User: Which surface does this antibody Fv cover on the HARP domain of bovine SMARCAL1 (SWI/SNF-related matrix-associated actin-dependent regulator of chromatin subfamily A-like protein 1)?

Target: VVGSQQGRCIRNGERFQVKIGYNEALIAVFKSLPSRSYDPATKTWNFSMTDYGPLMKAAQRLPGITLQPLE

Starting Fv: VH: QVQLVQSGAEVKKPGSSVKVSCKASGYTFTSALIHWVRQAPGQGLEWIGVINPKKGKTAYNQKFKGRATITADKSTSTAYMELSSLRSEDTAVYYCARDDFDEEYGDSEIDVWGQGTLVTVSS VL: QIQLTQSPSSLSASVGDRVTITCSASSSSYIFYWYQQKPGKAPKAWIYKASNLQSGVPSRFSGSGSGTDYTLTISSLQPEDFATYYCQQDDNGSWTFGGGTKVEIK

Backbone model:
């Protein structure tokens, strides 16, 4: 039984963060993006809005992951 | 060897404060977070808060309502947790634990715990 | 704050038995951990990132799960596995622990 990971994007000004459980394949996507940043104190990955389209497109291809788009 | 060595046991009266120390060795003190956790006799584990010693940034369990203060002294590689307005229910073993994060990969291990410090609050 | 419901709170089993401990979170978190604690000792790191065994942990232990539902399994219980096991989650740097599962060997 393989669980599906649900996550969401949260916008903060010119950047957004992705809130989701640890997943190696998704982190590889994050690391491929030029604006990626990781905050160890809050355990969050965040990016410039210019990376939003590419991030959502790449994550869409990952099995077992669903990211809610920004509202 | 990565080690966290804590200060010795304390006996306190209600209404007083206690400050527990956690001295780190065997790694770069500012490269990891330090968490504080307590365990009352016969009870489970309860998170108190965390400090990032690099910047001194902290976060706390809201249950402690500003009674807990976590600090770090980079020059001595020592973290501190001070708990004020002590009550009998604060009697517990207090632990520090290292969060060895990997900033590049977003990985994290909680690999080393201090030996614990018993704080007894009694009249 | 995320709550972790750990089940069972205690169990008694024979050497060689398969033991399963579950932990359910009220919502998803970033990283999930398991600890072993023996009486009078600090907790020991046991499983990190839900399924990765800490160095020195016997291969009879495994962890699984994602999202809100996690399991620690001992495939063949040994006398040295007598301990209390705790789950713990990290949500935006904040920690919550499960209530613990005391494993007793008959």
């Amino acid at each position: 039984v393989v669980g599906s990971q649900q996550g969401r994007c949260i916008r903060n000004g010119e950047r957004f963060q992705v809130k989701i459980g640890y997943n190696e394949a998704l982190i590889a996507v994050f690391k491929s993006l030029p604006s990626r940043s990781y905050d160890p104190a809050t355990k969050t990955w965040n990016f410039s809005m210019t990376d939003y389209g590419p991030l959502m497109k790449a994550a869409q291809r990952l099995p077992g992951i669903t990211l809610q788009p920004l509202e | 060897q990565v080690q966290l060595v804590q200060s010795g046991a304390e006996v306190k009266k209600p209404g007083s404060s206690v400050k527990v120390s956690c001295k780190a060795s065997g790694y770069t003190f500012t490269s990891a977070l330090i968490h504080w956790v307590r365990q009352a006799p016969g009870q489970g584990l309860e998170w108190i808060g965390v400090i990032n010693p690099k910047k001194g940034k902290t976060a706390y369990n809201q249950k402690f309502k500003g009674r807990a203060t976590i600090t770090a002294d980079k020059s001595t590689s020592t973290a501190y947790m001070e708990l004020s307005s002590l009550r009998s229910e604060d009697t517990a073993v207090y632990y520090c634990a290292r969060d060895d994060f990997d900033e590049e990969y977003g990985d994290s291990e909680i690999d080393v715990w201090g030996q614990g410090t018993l704080v007894t609050v009694s009249s | 704050q995320i709550q972790l419901t750990q089940s069972p709170s205690s169990l008694s089993a024979s050497v060689g038995d398969r033991v399963t401990i579950t932990c359910s979170a009220s919502s998803s978190s970033y990283i999930f951990y398991w600890y072993q604690q023996k009486p009078g000792k600090a907790p020991k790191a046991w499983i990190y990132k839900a399924s990765n065994l800490q160095s020195g942990v016997p291969s009879r232990f495994s962890g699984s799960g994602s999202g809100t539902d996690y399991t620690l399994t001992i495939s063949s219980l040994q006398p040295e596995d007598f301990a209390t096991y705790y789950c713990q989650q990290d949500d935006n740097g904040s920690w919550t622990f499960g209530g613990g599962t005391k494993v007793e060997i008959k």

Model: It covers a patch of loops, strands and helix. Target Tyr22 and Pro40 offer rings to pack against, while target Lys19, Lys31 and Lys43 pair with acidic binder side chains. Numbering runs sequentially along each chain. Every structure and effect on binding here is a computational judgment from a predicted interface, with nothing measured.

User: So if I introduce VH aspartate 107 to leucine and serine 108 to lysine, does binding go down?

Model: Yes, predicted binding drops sharply, and no reliable pose remains. Asp107 rests against target Tyr22, and Ser108 grazes target Lys43. A new lysine may repel Lys43, though either replacement could be responsible.

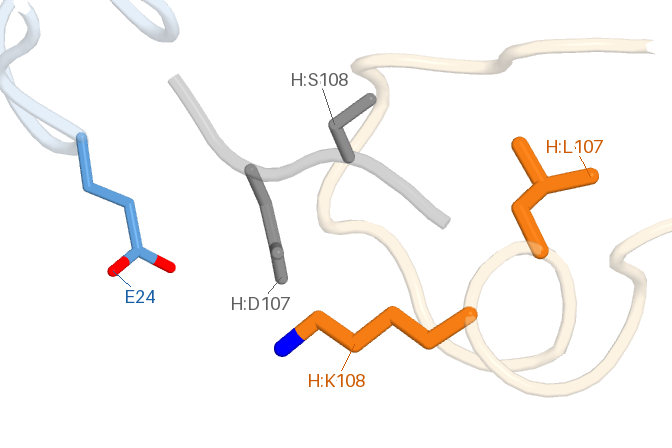
VH aspartate 107 to leucine and serine 108 to lysine, old binder overlaid on the new pose, with old side chains gray, new ones orange and target Glu24 blue. Only one of the repeated predictions is pictured each time, with dashes for its possible hydrogen bonds; the text goes by what most predictions agree on, which may be fewer bonds.

User: Determine whether binding rises after VH aspartate 107 to proline and VL tyrosine 30 to proline.

Model: No, it is predicted to fall steeply, with no dependable pose. Tyr30 lies against target Gly21, Tyr22 and Lys43 and shares a backbone hydrogen bond with Tyr22. Proline removes the aromatic ring and may distort both loops.

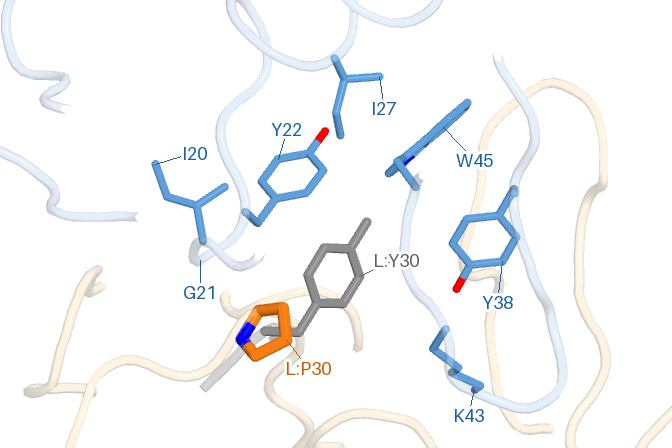
VL tyrosine 30 to proline, with target Gly21, Tyr22 and Lys43.

User: If a variant combined VH leucine 33 to valine and phenylalanine 101 to tyrosine with VL serine 29 to isoleucine and aspartate 91 to tyrosine, would it lose grip?

Model: No, its modelled grip stays about the same, so the start remains the incumbent. Val33 meets target Pro40 and Tyr101 reaches target Tyr38, while Ile29 finds no lasting partner. Tyr91 trades a salt bridge with target Lys19 for contact with Gly21, and VL Tyr30 loses its backbone bond. Gains and losses plausibly cancel.

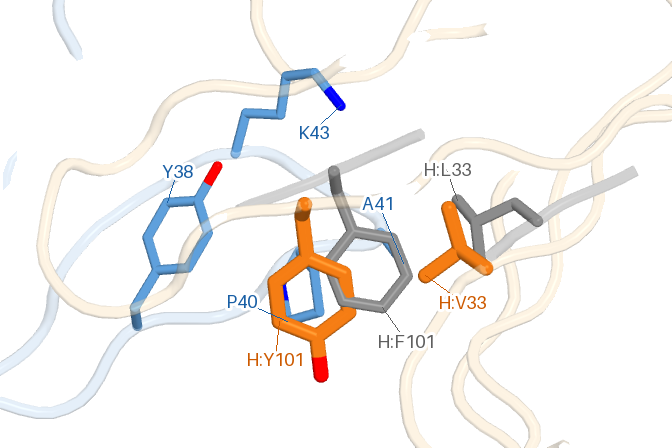
VH leucine 33 to valine and phenylalanine 101 to tyrosine, with target Tyr38 and Pro40.

User: How would you describe the impact of VH tyrosine 105 to aspartate and glycine 106 to glutamine?

Model: Strongly negative, the prediction suggests, with no settled pose. Both original residues skim target Tyr22 and Trp45. That aromatic surface may suit neither an added charge nor a side chain where glycine sits.

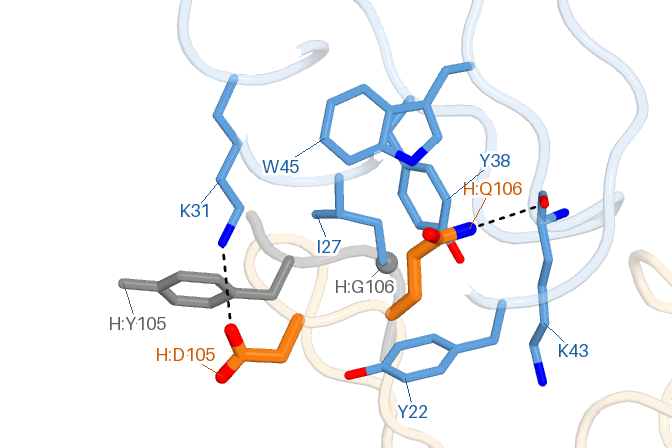
VH tyrosine 105 to aspartate and glycine 106 to glutamine, with target Tyr22, Tyr38 and Trp45.

User: Would VH phenylalanine 101 to tyrosine and tyrosine 105 to glycine leave it binding any differently from the incumbent?

Model: Yes, more weakly in the prediction. Position 101 still meets target Pro40, but VH Glu104 exchanges its salt bridge with target Lys31 for a backbone hydrogen bond, and VL Asp90 loses packing against target Lys43. Glycine may make the loop too flexible.

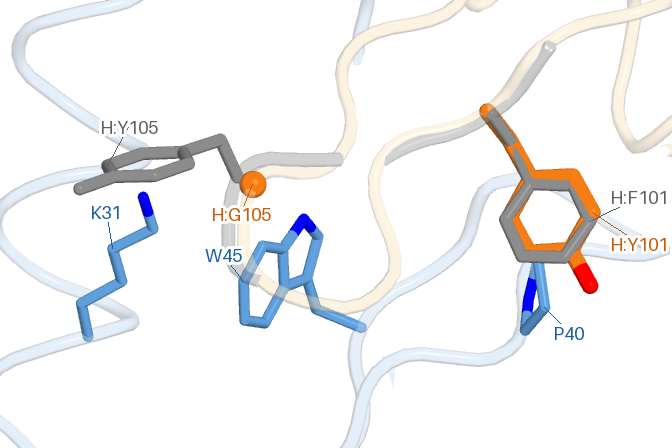
VH phenylalanine 101 to tyrosine and tyrosine 105 to glycine, with target Lys31, Pro40 and Trp45.

User: So if I introduce VH leucine 33 to tyrosine and aspartate 99 to tryptophan, plus VL aspartate 91 to glutamate and asparagine 92 to glutamine, does binding go down?

Model: Yes, computed binding plunges and the pose becomes uncertain. Asp99 and Asp91 form salt bridges with target Lys43 and Lys19 respectively, while Leu33 and Asn92 make only glancing contact. Losing an acid and adding two large rings near Lys43 is a plausible cause.

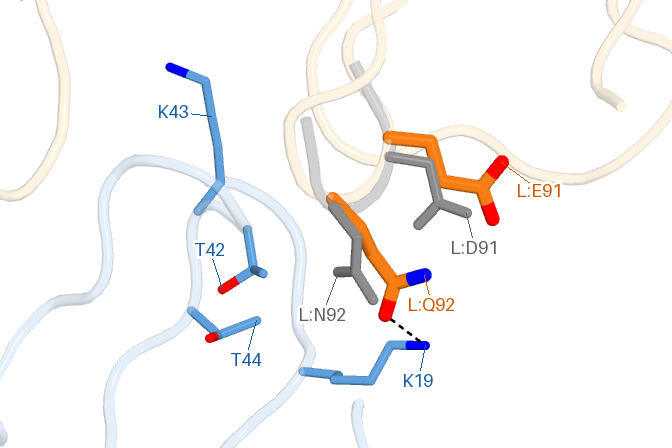
VL aspartate 91 to glutamate and asparagine 92 to glutamine, with target Lys19 and Lys43.

User: Determine whether binding rises after VH glutamate 103 to tyrosine and aspartate 107 to valine.

Model: No, it is expected to fall a long way, without a credible pose. Glu103 leans on target Pro40 and Asp107 on target Tyr22. Removing two acids may spoil the match to this lysine-rich surface.

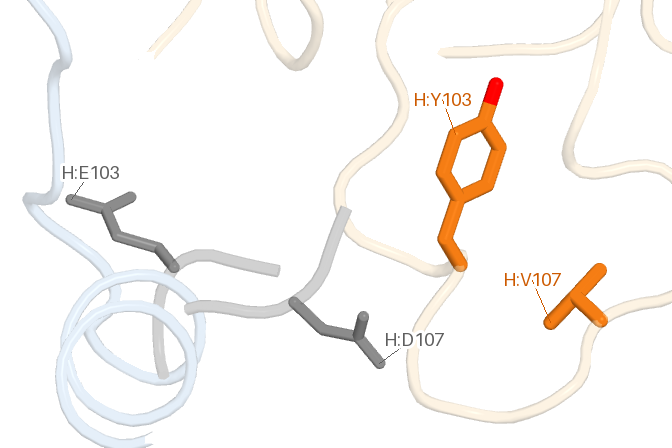
VH glutamate 103 to tyrosine and aspartate 107 to valine, old binder overlaid on the new pose.

User: If a variant carried VH phenylalanine 101 to tyrosine and VL asparagine 92 to tyrosine, would it lose grip?

Model: No, its predicted grip tightens, making it the incumbent. Where Asn92 only brushes the target, Tyr92 lies against target Lys19, Ile20 and Lys43 and hydrogen-bonds to the Gly21 backbone. Lysine's long hydrocarbon stem suits an aromatic neighbour. Tyr101 simply keeps contact with target Pro40, so position 92 looks the likelier contributor, though neither replacement is isolated.

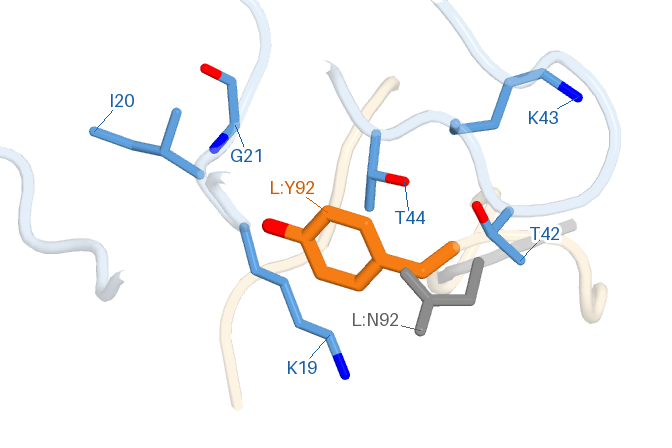
VL asparagine 92 to tyrosine, with target Lys19, Ile20, Gly21 and Lys43.

User: How would you describe the impact of VH tyrosine 101 to arginine, aspartate 102 to leucine and glycine 106 to isoleucine, with VL tyrosine 30 to glutamate?

Model: Very negative, by prediction, and the binder cannot be placed reliably. The rings against target Pro40 and Tyr22 disappear. Asp102 hardly reaches target Tyr38, but Gly106 makes a backbone hydrogen bond to it, which bulky isoleucine could disturb.

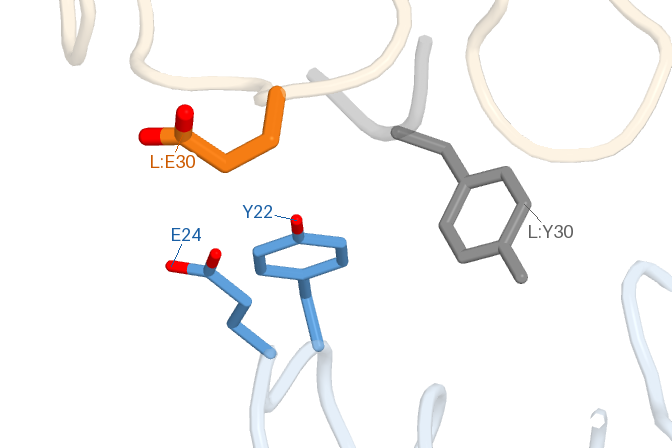
VL tyrosine 30 to glutamate, old binder overlaid on the new pose, with target Tyr22 and Glu24.

User: Would VH asparagine 52 to aspartate and aspartate 107 to proline, with VL serine 29 to alanine and tyrosine 92 to asparagine, leave it binding any differently?

Model: Yes, far more weakly as modelled, with no trustworthy pose. Asn52 and Ser29 contribute little contact, so suspicion falls on removing the ring at 92 and putting proline beside target Tyr22.

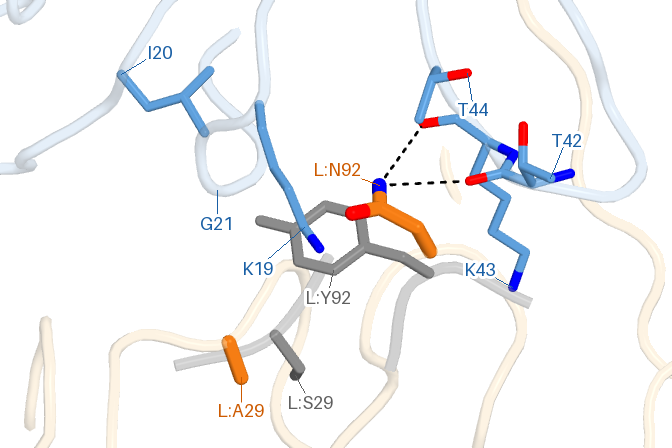
VL tyrosine 92 to asparagine and serine 29 to alanine, with target Lys19, Gly21 and Lys43.

User: So if I introduce VH glycine 106 to proline and aspartate 107 to threonine, plus VL isoleucine 31 to arginine and asparagine 52 to threonine, does binding go down?

Model: Yes, predicted binding drops heavily, leaving the pose unresolved. Asn52 has no stable contact, but Asp107 and Ile31 both press on target Tyr22. Proline may reshape the backbone that bonds to target Tyr38, and arginine brings positive charge toward a face bearing several lysines.

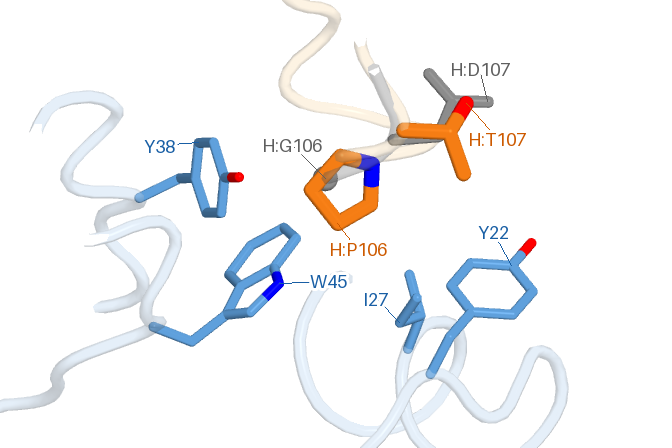
VH glycine 106 to proline and aspartate 107 to threonine, with target Tyr22 and Tyr38.

User: Determine whether binding rises after VH leucine 33 to valine and glutamate 104 to aspartate, with VL isoleucine 31 to leucine and aspartate 90 to tyrosine.

Model: No, computed binding falls sharply. Val33 meets target Pro40 and Leu31 stays against target Tyr22, but positions 90 and 104 lose their salt bridges to target Lys43 and Lys31. New contacts, including Tyr90's hydrogen bond to the target Ala41 backbone and a salt bridge from VH Lys57 to target Asp39, apparently cannot compensate.

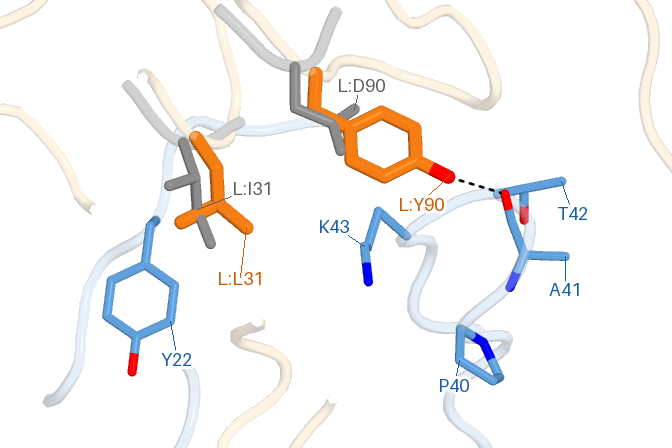
VL aspartate 90 to tyrosine and isoleucine 31 to leucine, with target Tyr22, Ala41 and Lys43.

User: If the VL tyrosine 92 to phenylalanine variant were made, would it lose grip?

Model: No, its modelled grip tightens, and it becomes the incumbent. Phe92 keeps the packing against target Lys19, Ile20 and Lys43 while giving up the hydrogen bond to Gly21. This lone replacement indicates that the hydroxyl is dispensable, perhaps because removing it from water costs more than its bond repays.

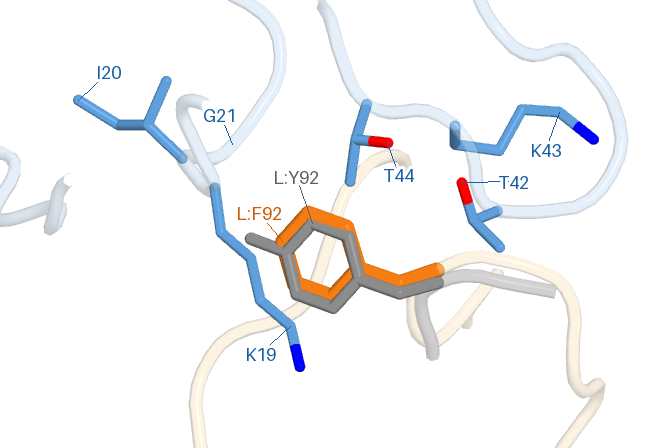
VL tyrosine 92 to phenylalanine, with target Lys19, Ile20, Gly21 and Lys43.

User: How would you describe the impact of VH lysine 55 to arginine, aspartate 99 to glutamate, glutamate 104 to aspartate and tyrosine 105 to lysine?

Model: Negligible, the prediction suggests, so the incumbent stays. Glu99 and Asp104 preserve the salt bridges to target Lys43 and Lys31, and position 55 remains without a steady partner. Lys105 loses the tyrosine's packing against Lys31, with no evident net cost.

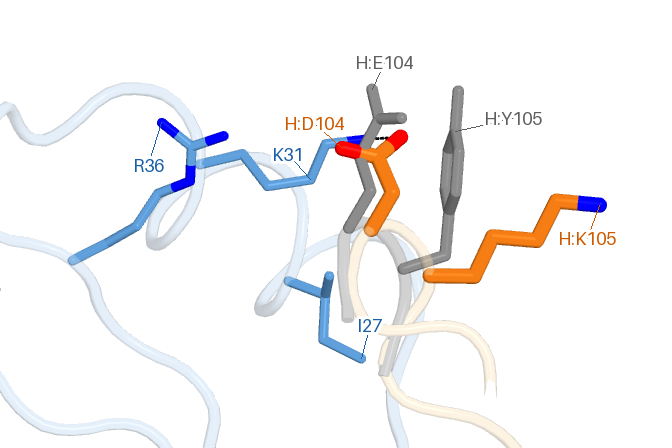
VH glutamate 104 to aspartate and tyrosine 105 to lysine, with target Ile27, Lys31 and Arg36.

User: Would just VH aspartate 99 to glutamate and tyrosine 105 to lysine leave it binding any differently from the incumbent?

Model: Yes, it is predicted to bind far more weakly. Glu99 keeps its salt bridge and Lys105 gains a backbone hydrogen bond to target Tyr22, but Tyr22 loses its packing with VH Asp107 and its backbone bond with VL Tyr30. The contacts do not explain why the previous variant tolerates the same pair.

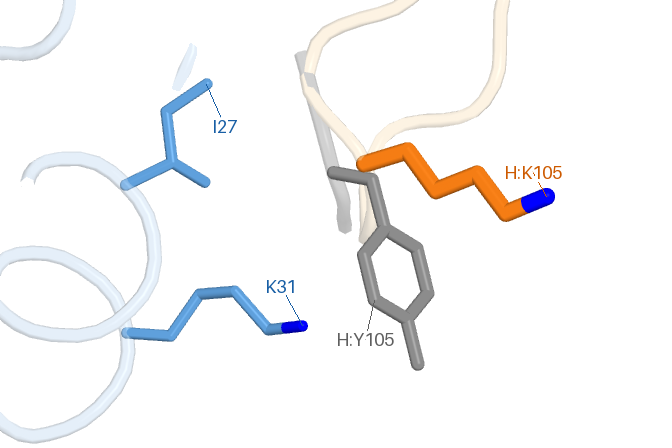
VH tyrosine 105 to lysine, with target Ile27 and Lys31.

User: So if I introduce VH lysine 55 to arginine, lysine 57 to arginine and glutamate 104 to aspartate, plus VL serine 29 to alanine, does binding go down?

Model: No, predicted binding goes up slightly, giving a new incumbent. Asp104 swaps packing and a salt bridge with target Lys31 for a backbone hydrogen bond, and position 57 loses contact with target Ala41. Arg55 and Ala29 engage as little as their predecessors. Nothing here clearly accounts for the small gain.

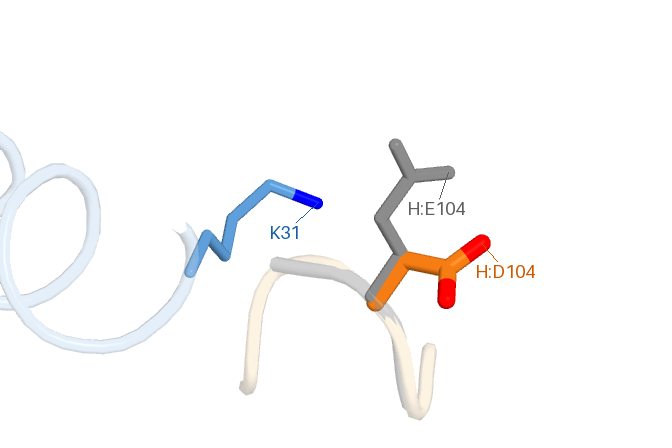
VH glutamate 104 to aspartate, with target Lys31.

User: Which design comes out best overall?

Model: This incumbent does: VH: QVQLVQSGAEVKKPGSSVKVSCKASGYTFTSALIHWVRQAPGQGLEWIGVINPKRGRTAYNQKFKGRATITADKSTSTAYMELSSLRSEDTAVYYCARDDYDEDYGDSEIDVWGQGTLVTVSS VL: QIQLTQSPSSLSASVGDRVTITCSASSSAYIFYWYQQKPGKAPKAWIYKASNLQSGVPSRFSGSGSGTDYTLTISSLQPEDFATYYCQQDDFGSWTFGGGTKVEIK

It carries VH Arg55, Arg57, Tyr101 and Asp104 with VL Ala29 and Phe92. Its interface is confidently modelled, and its predicted binding is far better than the start's.

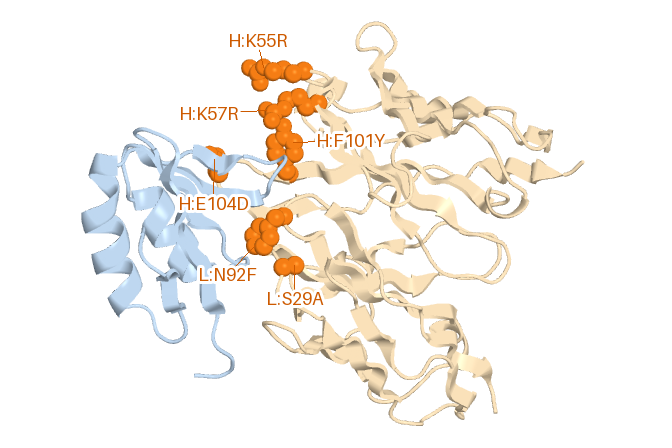
The final complex, with the target pale blue, the binder pale orange and side chains differing from the start as orange spheres.

User: What does this target want from a binder?

Model: The predictions favor an aromatic ring at VL 92 against target Lys19, Ile20 and Lys43, with phenylalanine ahead of tyrosine. They favor acids at VH 99 and VL 90 to pair with Lys43, and a ring at VH 101 on target Pro40. Around target Tyr22, they favor keeping VL Tyr30, Ile31 and Lys49 and VH Asp107, with VH Gly106 bonding to target Tyr38. The salt bridge to target Lys31 appears optional.

They discourage removing the acids beside Lys43 or replacing VL Tyr30, VH Gly106 or VH Asp107, and changing VH Tyr105 looks risky. These cautions come from combined replacements, so each position's share remains an inference.